Designing a minibinder for a bacterial lipoyl-binding domain-containing protein

Target sequence: MSLVEVKVPDIGDFKDVDVIEVNIKPGDTIEKEQSLLTLETDKASMEVPSEAAGTVKEVRVKAGDKVSQGTVIATVETSGEAKAAKEPEKAAPAARARCRTGGKRRQRAGNQSAGYRRL

Starting binder: SMRRELIDKFLNRVREVMRKYEGKNAYNMIILITTEFVADLIEEGVPGYEDIVDEVIERLKRDFGVPDTVIRRIRKGIKRVIARQ

Backbone model:
Amino acid sequence: MSLVEVKVPDIGDFKDVDVIEVNIKPGDTIEKEQSLLTLETDKASMEVPSEAAGTVKEVRVKAGDKVSQGTVIATVETSGEAKAAKEPEKAAPAARARCRTGGKRRQRAGNQSAGYRRL
Amino acid sequence: SMRRELIDKFLNRVREVMRKYEGKNAYNMIILITTEFVADLIEEGVPGYEDIVDEVIERLKRDFGVPDTVIRRIRKGIKRVIARQ
Repeated sequence: MSLVEVKVPDIGDFKDVDVIEVNIKPGDTIEKEQSLLTLETDKASMEVPSEAAGTVKEVRVKAGDKVSQGTVIATVETSGEAKAAKEPEKAAPAARARCRTGGKRRQRAGNQSAGYRRL
Repeated sequence: SMRRELIDKFLNRVREVMRKYEGKNAYNMIILITTEFVADLIEEGVPGYEDIVDEVIERLKRDFGVPDTVIRRIRKGIKRVIARQ
């Protein structure tokens, strides 16, 4: 068993983000990508999905709170597979890789349905 | 036309986000900028904004490959923005 903190994701230049609604409580079972809460700014709105699946152990935020990137939303108890958190190297996603090589040639865009637009 | 210009401005902003952010961070930013765009359309009183919204969502799916899960999150955010108006 391990405890994972679920945190507010990178939201760029948006600031003063309010928690409008919290969809979880201690004891809930949640799945990866399940909506945990809703954040709002003066114009924009976004739901935050869980990065982990498991049982909510503690909820640290409530409606009306203000949060920013990295604020802990909740602690989730996962089912015992140790996930070694890899620190993202600076290249966390350096995949921008584009590939330089213009190379998508075929990589099949694999997973993108529009990946063949460049011939 | 004004509709095309609004859509093109939004899509250029999406392109910048896709270049600056990666993975889930890019999609989070896209949700935020899309909901902001809709709020701006409503505040400015743009006629037919619902059609503009439908078109930009379709372009996000088709041209940027935004997954349906992210599109669902965008639509929920848009509903909240509309409800505030």

All structures and binding effects here come from computation, not experiment.

1. True or false: Y21R+M29I+K76R weakens the starting binder? Result: False, predicted binding strengthens. Binder Y21 rests against target G12, whereas R21 forms a salt bridge with target D10. On helix 2, I29 keeps methionine's contacts with target I11 and G12 and trades F14 for D10. On helix 4, R76 preserves the bridge to target E47. The new charge pair may help, though no substitution is isolated. This mutant becomes the incumbent, the design that subsequent mutants build on.

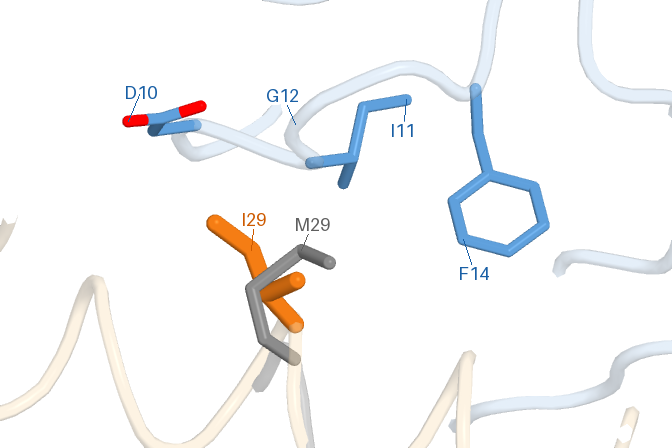
M29I beside target D10, I11, G12 and F14, with the old side chain gray, the new one orange and target residues blue. Each close-up shows one of several predicted models, with close polar atoms joined by dashes; the text follows the consensus of the predictions, so the two can differ.

2. Does N28R+R80H leave binding unchanged? Result: No, predicted binding drops sharply. Binder N28 lies against target P9 and M46, while R80 bridges to target E21 and E47. Histidine, shorter and mostly neutral, probably cannot replace those bridges, but the mutant has no reliable modelled placement to inspect.

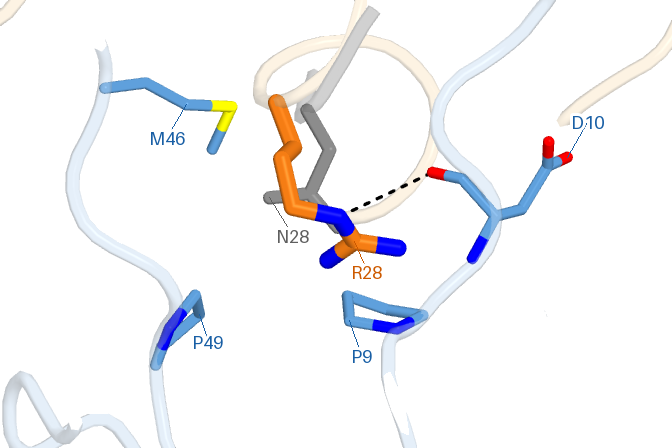
N28R near target P9, D10, M46 and P49.

3. Would N28Y+R80E bind more weakly than the incumbent, or more strongly? Result: Far more weakly, the prediction says. Again no dependable complex emerges. Glutamate at binder position 80 would face the target acids that arginine pairs with, so repulsion is plausible, although the bulky Y28 may contribute.

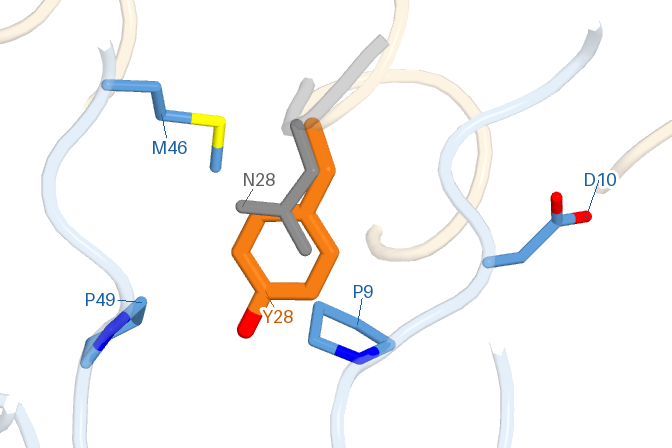
N28Y near target P9, D10, M46 and P49.

4. Is R13N+I33F a better binder than the incumbent? Result: No, it is predicted to be poorer. Binder R13, on helix 1, grazes target F14, and asparagine loses that touch. On helix 2, F33 meets target F14 just as isoleucine does. These small contact changes do not clearly explain the decline.

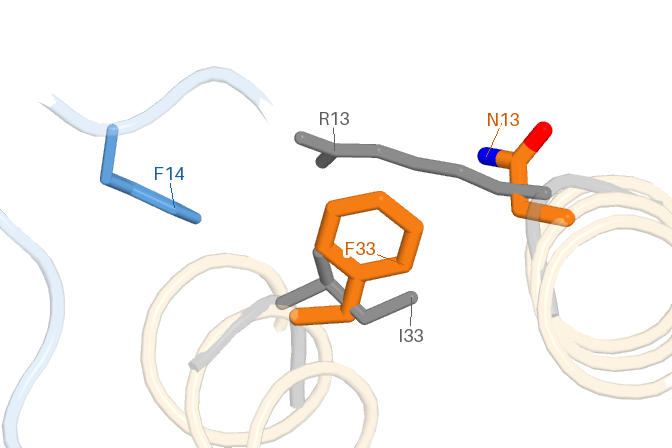
I33F and R13N with target F14.

5. Which better describes I29R+D40Q: stronger than the incumbent, or weaker? Result: Much weaker in the prediction, with no trustworthy bound arrangement. Binder I29 fits against the target's D10 to G12 loop, where a long, charged arginine may be awkward. Binder D40 pairs with target K43, a charge attraction glutamine cannot supply. Either change could be responsible.

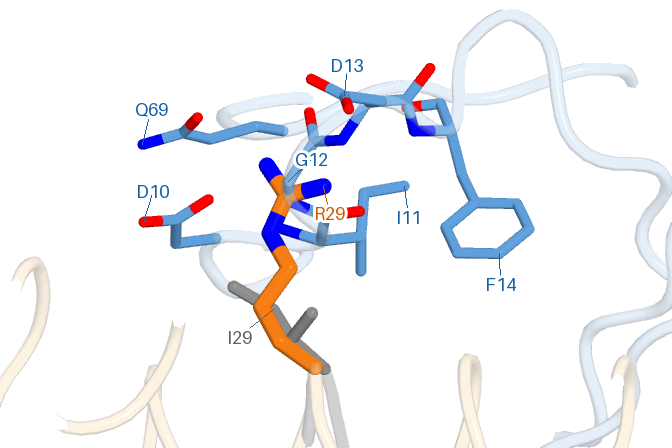
I29R overlaid on the incumbent's pose, near target D10 through F14 and Q69.

6. Does L32E+D40E+R80F retain, exceed or fall short of the incumbent's binding? Result: It is predicted to fall far short, and its placement is uncertain. Binder L32 nestles among target I11, F14, A44, S45 and M46, a largely nonpolar patch where burying glutamate should be costly. R80F also removes a bridging charge, while D40E keeps an acid but lengthens it.

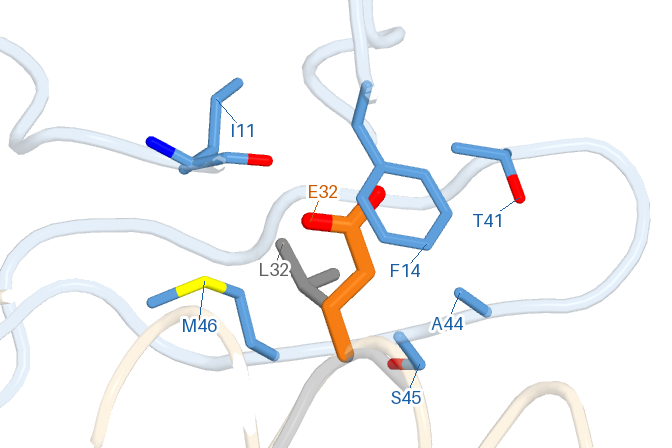
L32E overlaid on the incumbent's pose, among target I11, F14, A44 and M46.

7. True or false: A39S+G48Y makes a weaker binder? Result: False, it is expected to bind more strongly. Binder S39 keeps alanine's contact with target K43 and adds a hydrogen bond to its backbone, although a few neighboring contacts slip. Binder loop position 48 has no lasting target contact either way. The small hydroxyl is the likelier explanation, but both substitutions enter the new incumbent together.

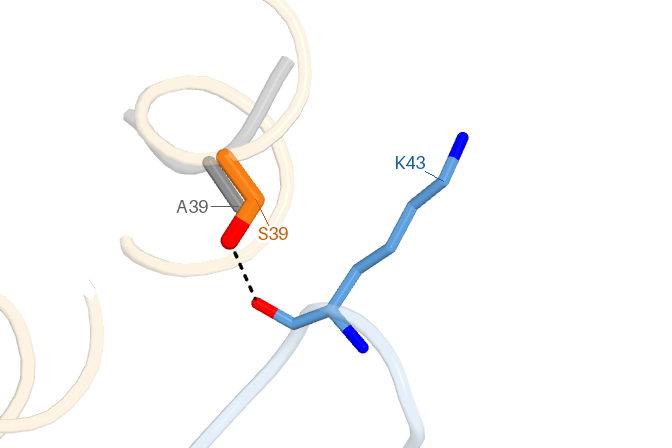
A39S beside target K43.

8. Does S39E+D40H leave binding unchanged? Result: No, computed binding falls steeply, leaving no reliable complex. Both binder positions engage target K43 in the incumbent. Glutamate lacks serine's hydrogen bond donor and may crowd the site, while histidine removes the negative charge that pairs with the lysine.

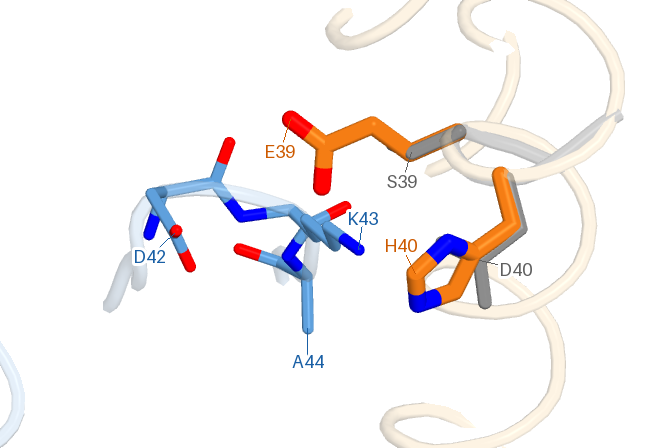
S39E and D40H overlaid on the incumbent's pose, near target D42, K43 and A44.

9. Would E36F+E58P bind more weakly than the incumbent, or more strongly? Result: More weakly, by prediction. Binder F36 keeps glutamate's contacts with target F14 and K43 and adds A44, so extra contact is no guarantee. Losing an acid near that lysine may hurt, as may putting proline into helix 3, away from the interface.

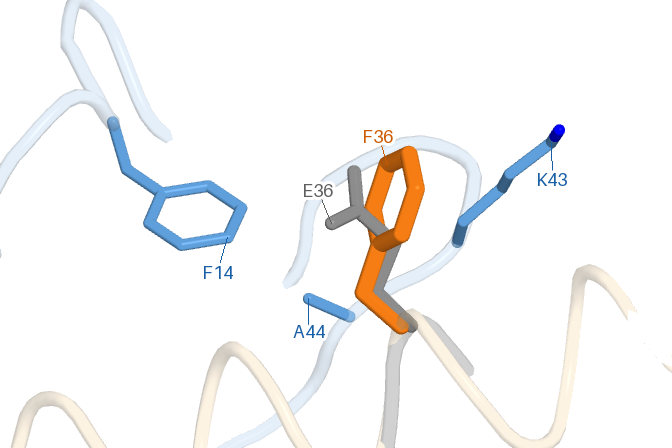
E36F beside target F14, K43 and A44.

10. Is I31K+R73N a better binder than the incumbent? Result: No, they are predicted to be on par. Binder K31 still lies against target M46 and adds a hydrogen bond to the E47 backbone. Binder N73 keeps arginine's bond to that backbone but leaves target P49. Gains and losses may balance, and the incumbent stays.

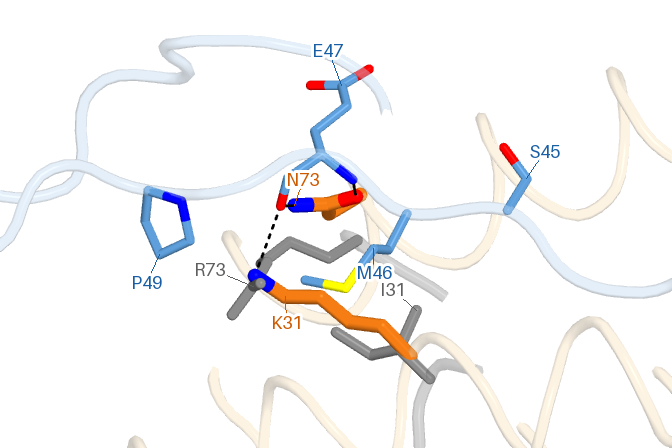
R73N and I31K near target S45, M46, E47 and P49.

11. Which better describes E58K+R72K: stronger than the incumbent, or weaker? Result: Neither, modelled binding is equivalent. These binder positions, on helices 3 and 4, make no persistent target contact before or after, which probably explains why even a charge reversal passes unnoticed. Neither substitution is kept.

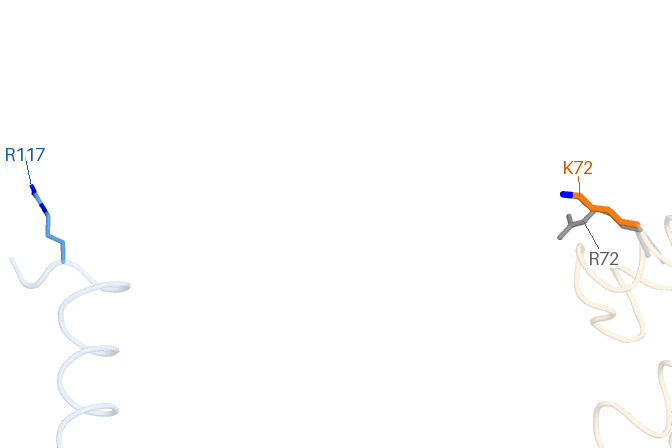
R72K with target R117.

12. Does L32Y+R76K retain, exceed or fall short of the incumbent's binding? Result: It falls far short in the prediction. Binder Y32 occupies leucine's nonpolar patch, but binder E36 loses target F14 and S39 loses its bond to the target K43 backbone. Since K76 still bridges to target E47, the likelier cause is a large, polar-tipped ring disturbing the fit of helix 2.

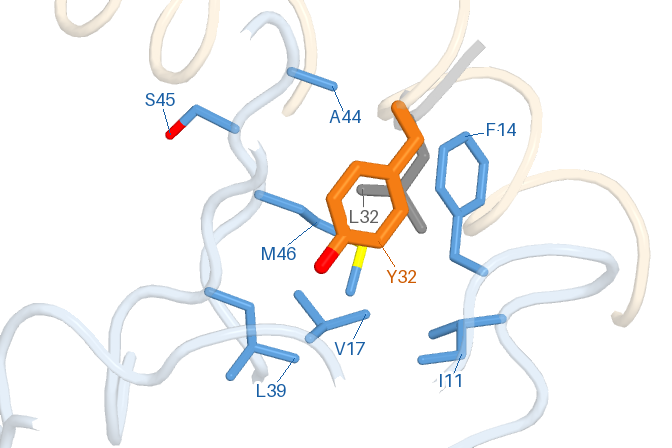
L32Y among target I11, F14, V17, L39, A44, S45 and M46.

13. True or false: K61L+R73Q makes a weaker binder? Result: False, predicted binding barely shifts. Binder Q73 only brushes target E47, giving up arginine's backbone hydrogen bond and its contact with target P49. Position 61 stays off the interface. R73 thus seems dispensable, though a new bridge from binder R80 to target E40 may compensate. The incumbent stands.

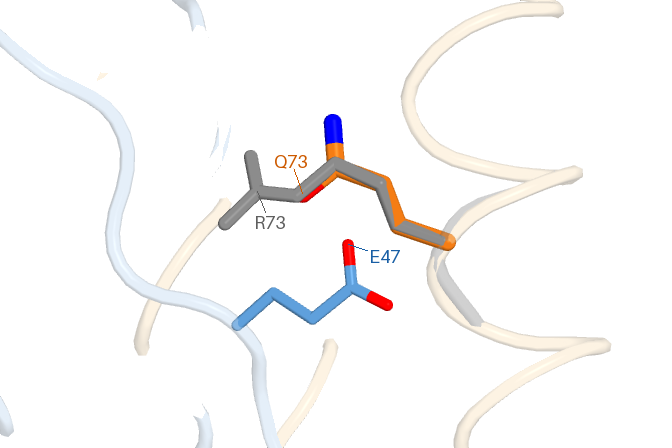
R73Q near target E47, with the incumbent overlaid on the mutant's pose.

14. Does T35Q+K61E leave binding unchanged? Result: No, predicted binding goes down. Like threonine, binder Q35 touches target A44 and bonds to the S45 backbone. However, binder N28, I31 and L32 lose target P9, M46 and A44, respectively. The longer side chain may nudge helix 2 away, although E61 could matter without touching the target.

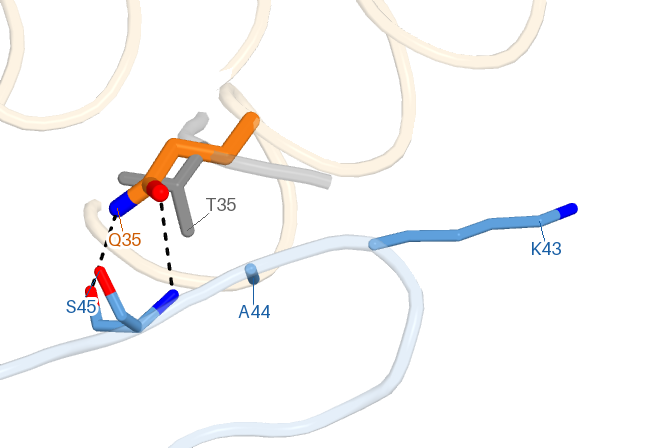
T35Q beside target K43, A44 and S45.

15. Would N28Y+R76E bind more weakly than the incumbent, or more strongly? Result: More weakly, as modelled. Binder Y28 keeps target P9 and M46, adds P49 and hydrogen bonds to E51. Yet E76 loses the bridge to target E47, and binder R73 loses its backbone bond there. The charge reversal probably outweighs any gain. Because Y28 can be accommodated here, R80E looks the likelier culprit in mutant 3.

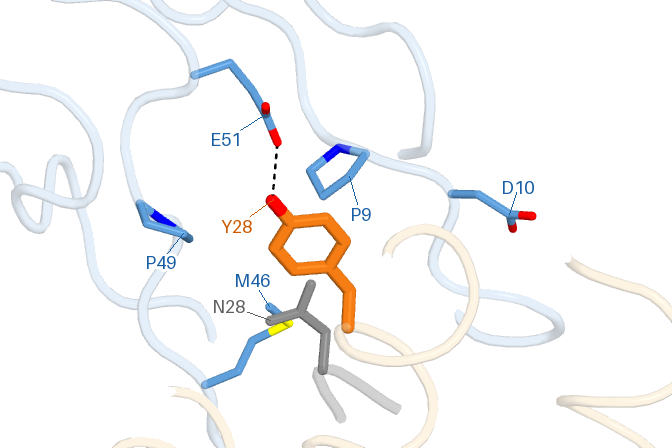
N28Y near target P9, D10, M46, P49 and E51.

16. Is D8R+I74M a better binder than the incumbent? Result: Yes, it is predicted to be better. Neither binder position holds a stable target contact before or after, so the contacts do not explain the gain. Both substitutions join the incumbent.

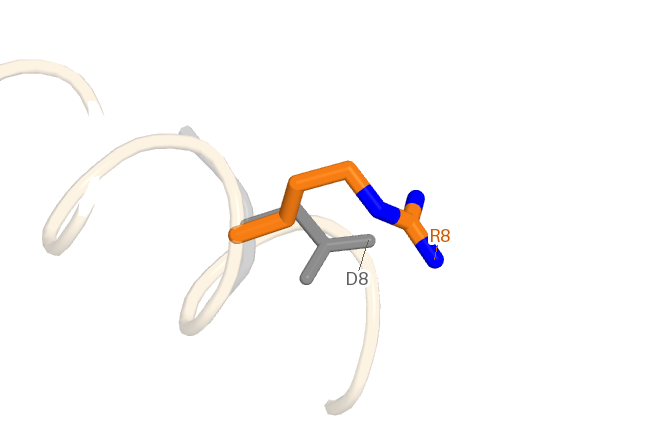
D8R, with no target residue close enough to draw.

17. Which better describes R21N+T35N+E43N: stronger than the incumbent, or weaker? Result: Much weaker, by prediction. Binder N21 loses the salt bridge to target D10, and binder N43 loses the one to target K43. N35 preserves threonine's contacts, but binder I33 leaves target F14 and S39 loses its backbone bond. The missing charge pairs plausibly contribute, though neither is tested alone.

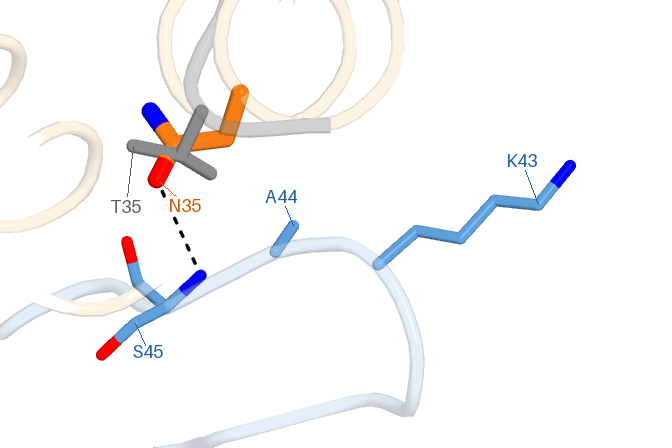
T35N beside target K43, A44 and S45.

The best design is mutant 16, carrying D8R+Y21R+M29I+A39S+G48Y+I74M+K76R and predicted to bind far better than the start.

Final sequence: SMRRELIRKFLNRVREVMRKREGKNAYNIIILITTEFVSDLIEEGVPYYEDIVDEVIERLKRDFGVPDTVIRRMRRGIKRVIARQ

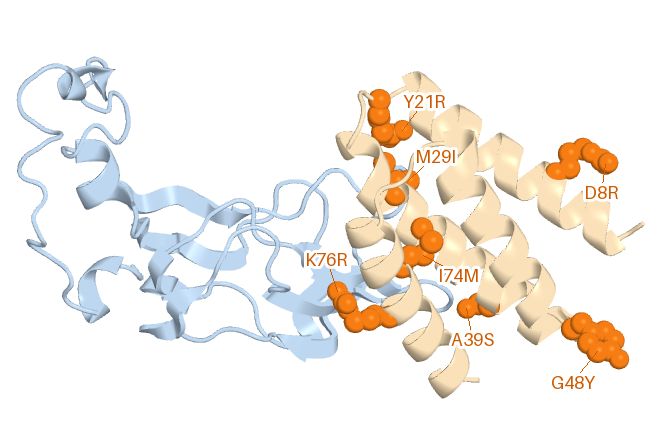
The final complex, with the target pale blue, the binder pale orange and side chains that differ from the start as orange spheres.

So what does this target want? Substitutions come in groups here, so single-position lessons remain inferences. On binder helix 2, the predictions favor aliphatic I29, L32 and I33 against the target surface around I11, F14 and M46, and small hydroxyls at T35 and S39 for bonding to the target backbone. Around them they favor complementary charges: binder R21 for target D10, binder E36, D40 and E43 near target K43, and binder R76, R80 and R84 on helix 4 for target E47 and E40. Binder positions 31, 72 and 73 appear more forgiving. The predictions disfavor charge at 29 or 32, a large ring at 32, longer side chains at 35 or 39, and removing or reversing the bridging charges.